Substitutions in an antibody Fv directed at a hemerythrin family protein

The surface covered by the antibody Fv was an almost entirely helical face of a hemerythrin family protein from Desulfuromonadia. It was rich in glutamines and charged residues, with nonpolar side chains scattered among them. All structures and binding outcomes described here were computed, and none was measured.

Target sequence: MALISWSDSLSVKVKQFDDQHKKLVDMVNQLFDAMKAGKGNQVMGDILKSLIQYTQTHFAAEERIMKQYGYPDFEAHKKEHNALVMQVLDLQKQFQEGKAVLTQNVMTFLRDWLSKHIQGDDKKYGVYLNGKGVS

Starting Fv: VH: EVQLVESGGVLVKPGGSLKLSCAASGFTFSNYQMSWVRQTPEKRLEWVATISATGSQTYYTDDVKGRFTVSRDNARNNLFLQMSHLRSEDTGIYYCSREIGISAIDFWGRGTTLTVSS VL: DIQMTQSPTSLSVSVGETVTITCRISENTGGLLAWYQQKEGKSPQLLVYAAGRLADGVPSRFSGSGSGTQYSLKINSLQSEDFGNYYCQHSYGFSLTFGGGTKVEIK

Modelled complex:
């Protein structure tokens, strides 16, 4: 049973970013599956690192296209990207130091963190980009 | 107290081989991605290799691909760098390095000096 | 390939001055930047990571800022123990890249 099931409600109507969002969903689900299977901290740590790295690459891709097409809310969106990255880096550091463990509450935080970004922030740029002929 | 102690650096002729070791203590070694970074005689810092916490993923700067192999023994808290086909450009101080997250090195070892010279 | 430019190459400054060292990255990669200090004969030590996070034990006169392609390290009210070499380091994908360094000398 996946923590996040992809549905059309998560689409931002831009294929590139729907594909990247699906990859992020898959990575969160992989971390959840590892937690439920009782995998060791080093395995879960490696998955979390990959998730954070892909998130950074994904945010950079979003920021590049928003700047390319003059998205009016670019600076606010970039600020939200920075805040989201800092939240997961703090979690990763605590995890490396043995001060946090992956629990259901942490996985709920990651699910909500990703869903809020997609449904709250990214849908806005999707509408704008569609108006510029990007889909 | 976090400690990283490198060993194995010596004078080697071009084309030679050498294995560097790093003994880690004072932290849960298996939770951390580890790297080798070298400092040239000109004081430039150059990333050499990175190995994931499990050891399942390794990454190398292009310059050393096919010549160097990074490995780890999580049971004994050791990091290794096996080097072959050494060149004069490989001369430098080799640091065992602990990464935090994906962005930085929060502890550097004392370094071990490799000289590649005929 | 990602190009990094660290500037200035050297500084000669007095105790009490505020200094800024900059690091430019050729494109926005989504990577993060760290700053290191290396004193003569010693290993590098982390000052700042994730662009603006101060490492444990680093004095508050150090601060980092920036994102995307431009980053800075600021030293407020420089002290005599702050002289040495400073390096920025960028991580992207699985690669680490270091800047060329900045030598800070006390005038």
């Amino acid at each position: 049973m996946a923590l996040i099931s992809w549905s059309d409600s998560l689409s931002v109507k831009v294929k590139q970013f729907d594909d990247q969002h699906k990859k992020l969903v898959d990575m969160v689900n992989q971390l959840f599956d590892a937690m439920k299977a009782g995998k060791g901290n080093q395995v879960m740590g490696d998955i979390l690192k990959s998730l954070i790295q892909y998130t950074q690459t994904h945010f950079a891709a979003e920021e590049r296209i928003m700047k390319q097409y003059g998205y009016p809310d670019f600076e606010a969106h970039k600020k939200e990207h920075n805040a989201l990255v800092m939240q997961v880096l703090d979690l990763q550091k605590q995890f490396q130091e043995g001060k946090a463990v992956l629990t259901q509450n942490v996985m709920t935080f990651l699910r909500d963190w990703l869903s809020k970004h997609i449904q709250g922030d990214d849908k806005k740029y999707g509408v704008y980009l569609n108006g510029k002929g990007v889909s | 107290e976090v400690q990283l102690v490198e060993s194995g650096g010596v004078l080697v002729k071009p084309g030679g081989s050498l294995k560097l070791s790093c003994a880690a203590s004072g932290f849960t070694f298996s939770n951390y991605q580890m790297s080798w970074v070298r400092q040239t005689p000109e004081k430039r810092l150059e990333w050499v290799a990175t190995i994931s916490a499990t050891g399942s993923q390794t990454y190398y700067t292009d310059d050393v691909k096919g010549r160097f192999t990074v490995s780890r023994d999580n049971a004994r808290n050791n990091l290794f760098l096996q080097m072959s086909h050494l060149r004069s450009e490989d001369t430098g101080i080799y640091y065992c390095s602990r990464e935090i997250g994906i962005s930085a090195i929060d502890f550097w070892g004392r370094g071990t000096t490799l000289t590649v010279s005929s | 390939d990602i190009q990094m430019t660290q500037s200035p190459t050297s500084l000669s400054v007095s105790v009490g001055e505020t200094v800024t060292i900059t690091c430019r990255i050729s494109e926005n990669t989504g990577g993060l930047l760290a700053w290191y200090q290396q004193k003569e004969g010693k290993s590098p030590q982390l000052l700042v990571y994730a662009a603006g996070r101060l490492a444990d034990g680093v004095p508050s006169r150090f601060s980092g800022s920036g994102s995307g392609t431009q980053y800075s390290l600021k030293i407020n009210s420089l002290q005599s123990e702050d002289f040495g070499n400073y390096y920025c380091q960028h991580s992207y994908g699985f690669s680490l890249t270091f800047g060329g360094g900045t030598k800070v000398e006390i005038k």

Binder residues carry the prefix H: or L: for the heavy or light chain, and target residues carry none. Numbering runs sequentially along each chain. Each candidate was built from, and compared with, the template, meaning the best design up to that point.

(1) The H:N31S and L:Y92F candidate was predicted to bind far less avidly than the starting template. H:N31 had hydrogen-bonded to the backbone of Q96, while L:Y92 had only grazed T57. A shorter serine might not reach that backbone, but the complex could not be modelled reliably, and neither substitution could be singled out.

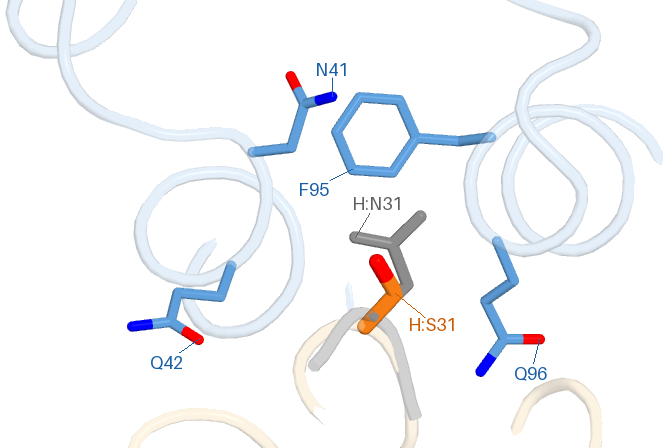
H:N31S is shown near target N41, Q42, F95 and Q96, with the old side chain gray, the new one orange and the target residues blue. Here and below, any dashes link polar atoms that lie close in one sampled model; the discussion ignores those that don't recur across predictions.

(2) H:N31K with H:E99Q severely hindered predicted binding. The pair replaced the asparagine bonded to Q96 and neutralized a glutamate lying at the edge of K49 and Q96. Losing the hydrogen bond or the negative charge near K49 could have mattered, although no dependable pose emerged to confirm either.

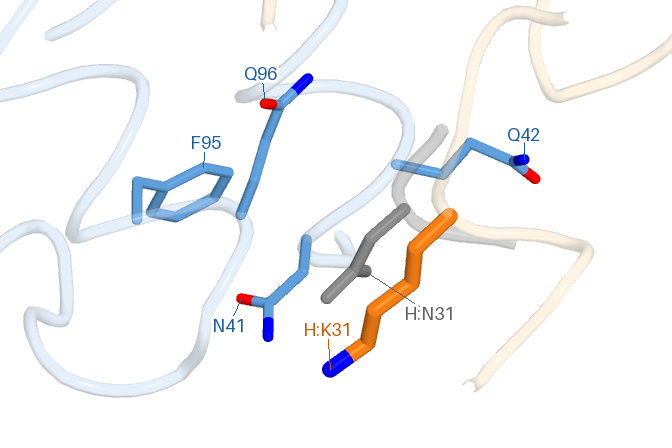
H:N31K is shown near target N41, Q42, F95 and Q96.

(3) For H:S52H with H:E99D, computed affinity declined from that of the template. H:S52 had made marginal contact with D46, as had H:E99 with K49 and Q96. Histidine added bulk and aspartate shortened the reach of the acid, but the binding mode was too uncertain to explain the decline.

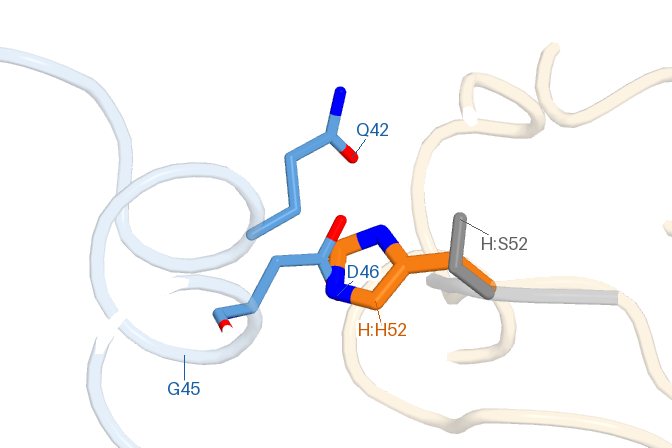
H:S52H is shown near target Q42, G45 and D46, with the candidate laid onto the earlier pose.

(4) The H:I100N and H:G101Q candidate was expected to bind far more weakly than the template. H:I100 had brushed Q96, and the backbone of H:G101 had hydrogen-bonded to it. Glycine may have permitted a CDR-H3 conformation that glutamine disfavored, though this remained conjecture with two substitutions and no trustworthy pose.

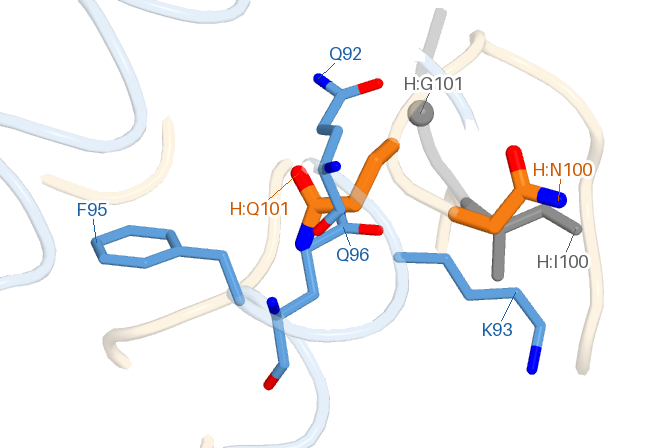
H:I100N and H:G101Q are shown near target Q92, K93, F95 and Q96, with the candidate laid onto the earlier pose.

(5) L:G31L helped predicted binding. The glycine in CDR-L1 had scarcely reached Q56, whereas leucine rested against N82, and L:T29 and L:S91 gained backbone hydrogen bonds to Q56. The larger side chain probably filled vacant space and settled the neighboring loops. This candidate became the template.

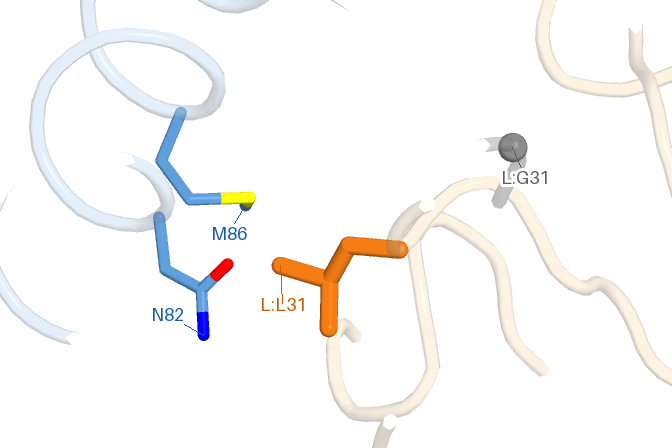
L:G31L is shown near target N82 and M86, with the old binder laid onto the new pose.

(6) With L:T29Y and L:L31S, modelled affinity fell below that of the template. Tyrosine preserved the backbone hydrogen bond to Q56, but serine gave up the packing against N82 and only skimmed Q56. The loss of leucine was the likelier cause, although it was not isolated here.

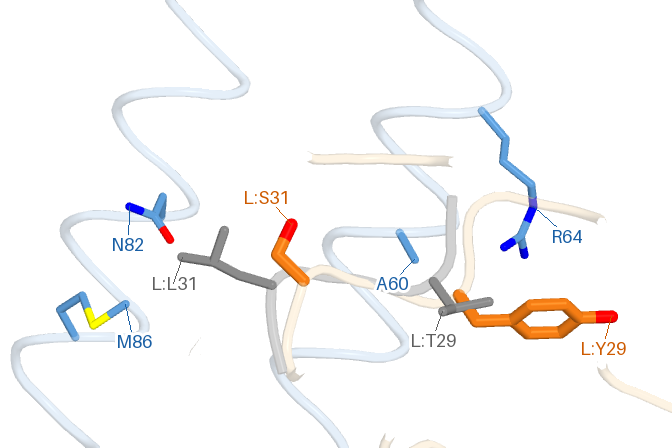
L:T29Y and L:L31S are shown near target A60, R64, N82 and M86.

(7) The H:T54S candidate was predicted to bind about as well as the template, which was retained. Serine still lay against Q42 and hydrogen-bonded to D46, but lacked threonine's packing on V43 and D46 and its backbone bond to D46. The hydroxyl thus appeared sufficient, and the methyl group dispensable.

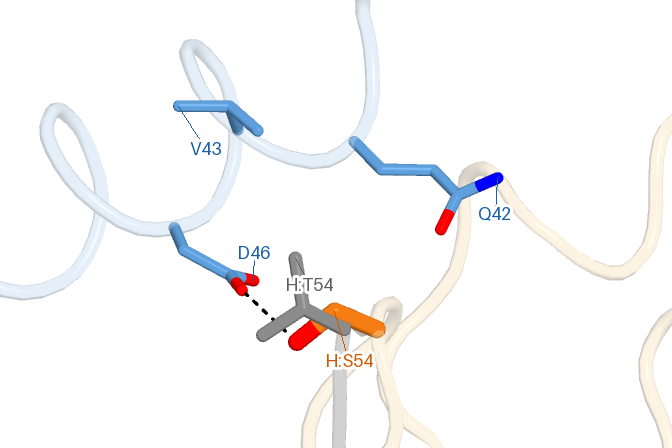
H:T54S is shown near target Q42, V43 and D46.

(8) L:G30I with L:L31G hindered computed binding. L:I30 packed against Q56, F59 and E63 and made a backbone hydrogen bond to Q56, while L:E27 gained a salt bridge to R64 and L:G93 a backbone bond to Q56. However, L:G31 no longer reached N82, L:N28 lost its hydrogen bonds to E63 and R64, and L:T29 lost its bond to Q56. These losses apparently outweighed the gains.

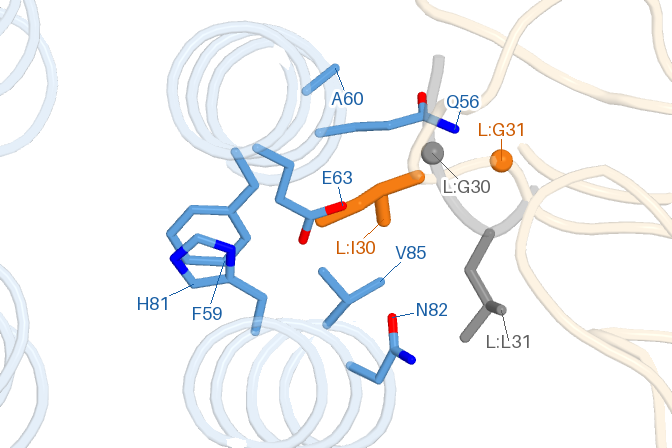
L:G30I and L:L31G are shown near target Q56, F59, E63 and N82.

(9) For H:Q33E with L:G30L, predicted affinity improved over the template. Glutamate kept the packing against K49 and turned a hydrogen bond with it into a salt bridge. Where L:G30 had grazed Q56 and A60, leucine covered both and reached F59. L:E27 also paired with R64, and L:N28 exchanged its backbone bond to R64 for contact with A60. Charge pairing and burial of nonpolar surface were both plausible contributors, and both substitutions entered the template.

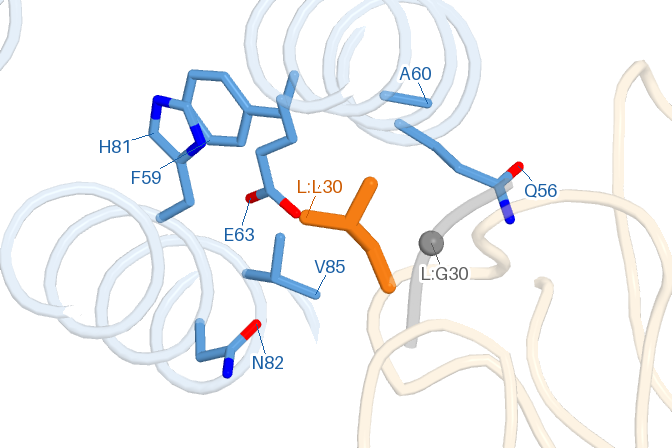
L:G30L is shown near target Q56, F59, A60 and E63.

(10) The L:T29K and L:L32G candidate was expected to bind far less avidly than the template. L:T29 had made a backbone bond to Q56, whereas lysine brought a positive charge close to R64. Glycine abandoned the packing of L:L32 on Q56 and L89. Elsewhere, the L:E27 salt bridge and the contact of H:I102 with Q53 disappeared, and the H:G101 backbone bond moved from Q96 to K49. New links from L:D56 to K93 and L:G93 to Q53 did not compensate. Repulsion, lost packing or both may have been responsible.

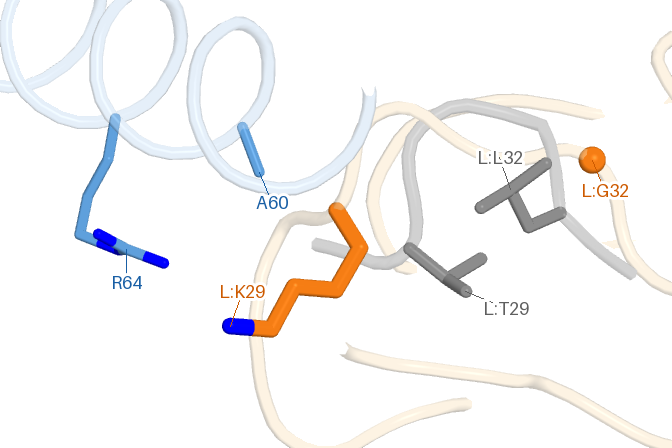
L:T29K and L:L32G are shown near target A60 and R64, with the old binder laid onto the new pose.

(11) H:S52H alone was neutral for predicted binding and was not kept. Histidine packed against D46, which serine had hardly touched. H:N31 gained a hydrogen bond to Q42 and H:E33 one to Q96, but H:E33 also lay near the like-charged D46, and the contacts of L:N28 with A60 and L:F94 with K49 lapsed. This tolerance pointed to H:E99D as the liability in candidate 3, although the templates differed.

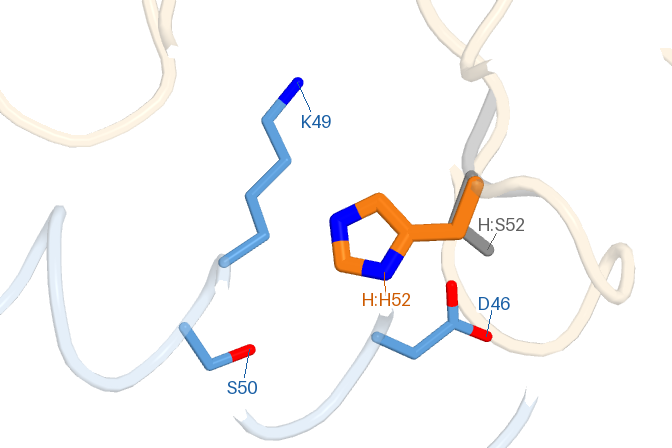
H:S52H is shown near target D46, K49 and S50.

(12) With H:T54S and H:I100L, computed affinity rose above that of the template. Serine again kept only the Q42 packing and a hydrogen bond to D46. Leucine lay against K93, whereas isoleucine had merely brushed K93 and Q96. Because H:T54S had been neutral on an earlier template, the gain probably came from leucine, whose branching may better fit the aliphatic stem of the lysine. Both substitutions were carried forward.

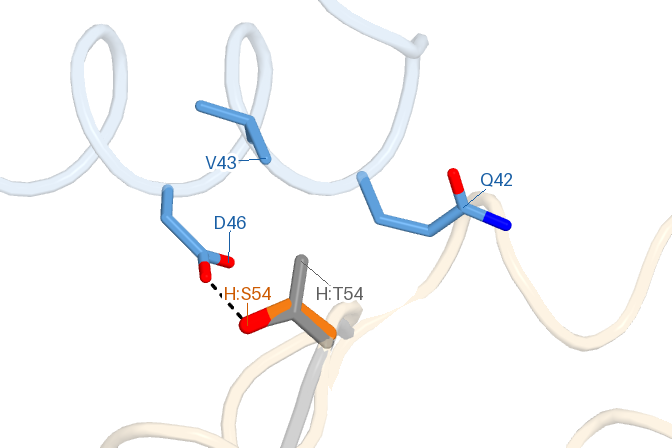
H:T54S is shown near target Q42, V43 and D46.

(13) The L:S91N and L:G93N candidate was predicted to bind about as well as the template and was set aside. L:N91 retained the backbone bond to Q56 and added a hydrogen bond to Q53, while L:N93 lost glycine's backbone bond to Q53 and only skimmed the two glutamines. H:I102 replaced H:S103 against L89. The exchanges seemed to cancel.

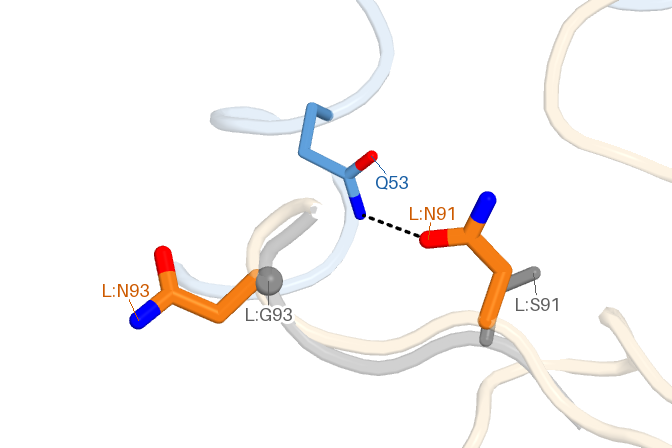
L:S91N and L:G93N are shown near target Q53.

(14) L:S91N alone made no appreciable difference to modelled binding, and the template stood. Asparagine made the same backbone hydrogen bond to Q56 as serine, consistent with a contact that depended little on the side chain.

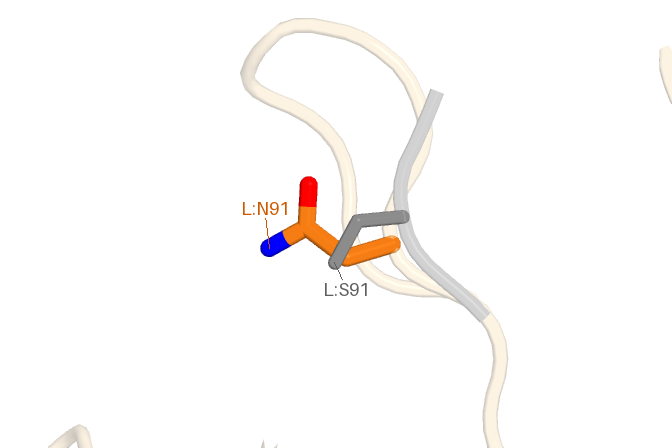
L:S91N is shown, with no target residue close enough to be drawn.

(15) For L:L32S, predicted affinity declined from that of the template. Serine hydrogen-bonded to Q56 in place of leucine's packing on Q56 and L89. Although L:L30 gained contact with Q56, H:S30 lost its packing on Q42, H:S103 its packing on L89, and H:I102 its backbone bond to Q92. Taken with candidate 10, this suggested that the position needed nonpolar bulk, which a hydrogen bond could not replace.

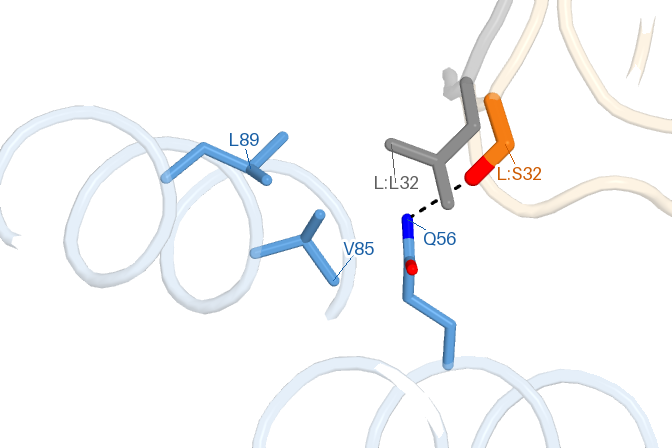
L:L32S is shown near target Q56, V85 and L89.

The best design overall was candidate 12, which carried H:Q33E, H:T54S, H:I100L, L:G30L and L:G31L. It was predicted to bind far better than the starting Fv, and its interface was modelled with confidence.

Final Fv: VH: EVQLVESGGVLVKPGGSLKLSCAASGFTFSNYEMSWVRQTPEKRLEWVATISASGSQTYYTDDVKGRFTVSRDNARNNLFLQMSHLRSEDTGIYYCSRELGISAIDFWGRGTTLTVSS VL: DIQMTQSPTSLSVSVGETVTITCRISENTLLLLAWYQQKEGKSPQLLVYAAGRLADGVPSRFSGSGSGTQYSLKINSLQSEDFGNYYCQHSYGFSLTFGGGTKVEIK

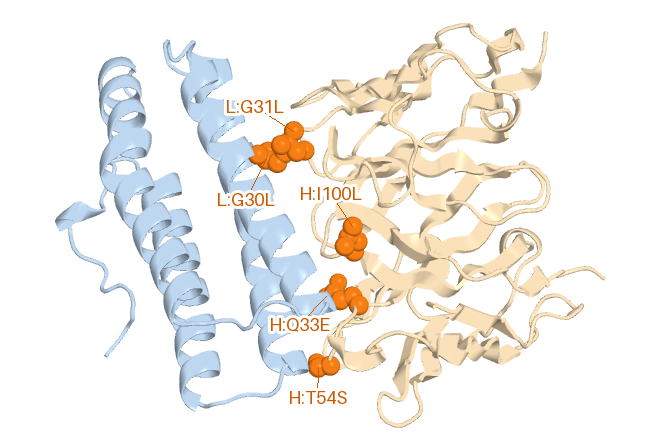
The whole final complex is shown with the target pale blue, the binder pale orange and the side chains that differ from the start as orange spheres.

The predictions favored a run of leucines in CDR-L1, with L:L30 against F59 and A60, L:L31 against N82 and M86, and L:L32 against Q56 and L89. Single substitutions supported the latter two, while the support for L:L30, and for H:L100 against K93, came from pairs. Complementary charges accompanied this packing: H:E33 and H:E99 met K49, L:E27 met R64, and L:R53 met D90. Backbone hydrogen bonds tied L:T29 and L:S91 to Q56, and H:G101 to Q96. Either serine or threonine served at H:54 beside D46, and H:52 and L:91 tolerated the larger polar residues tried.

The predictions disfavored small residues at L:31 and L:32. They also disfavored candidates that placed a positive charge near R64 or replaced H:N31, H:E99 or H:G101, although each of those changes was examined only alongside another substitution.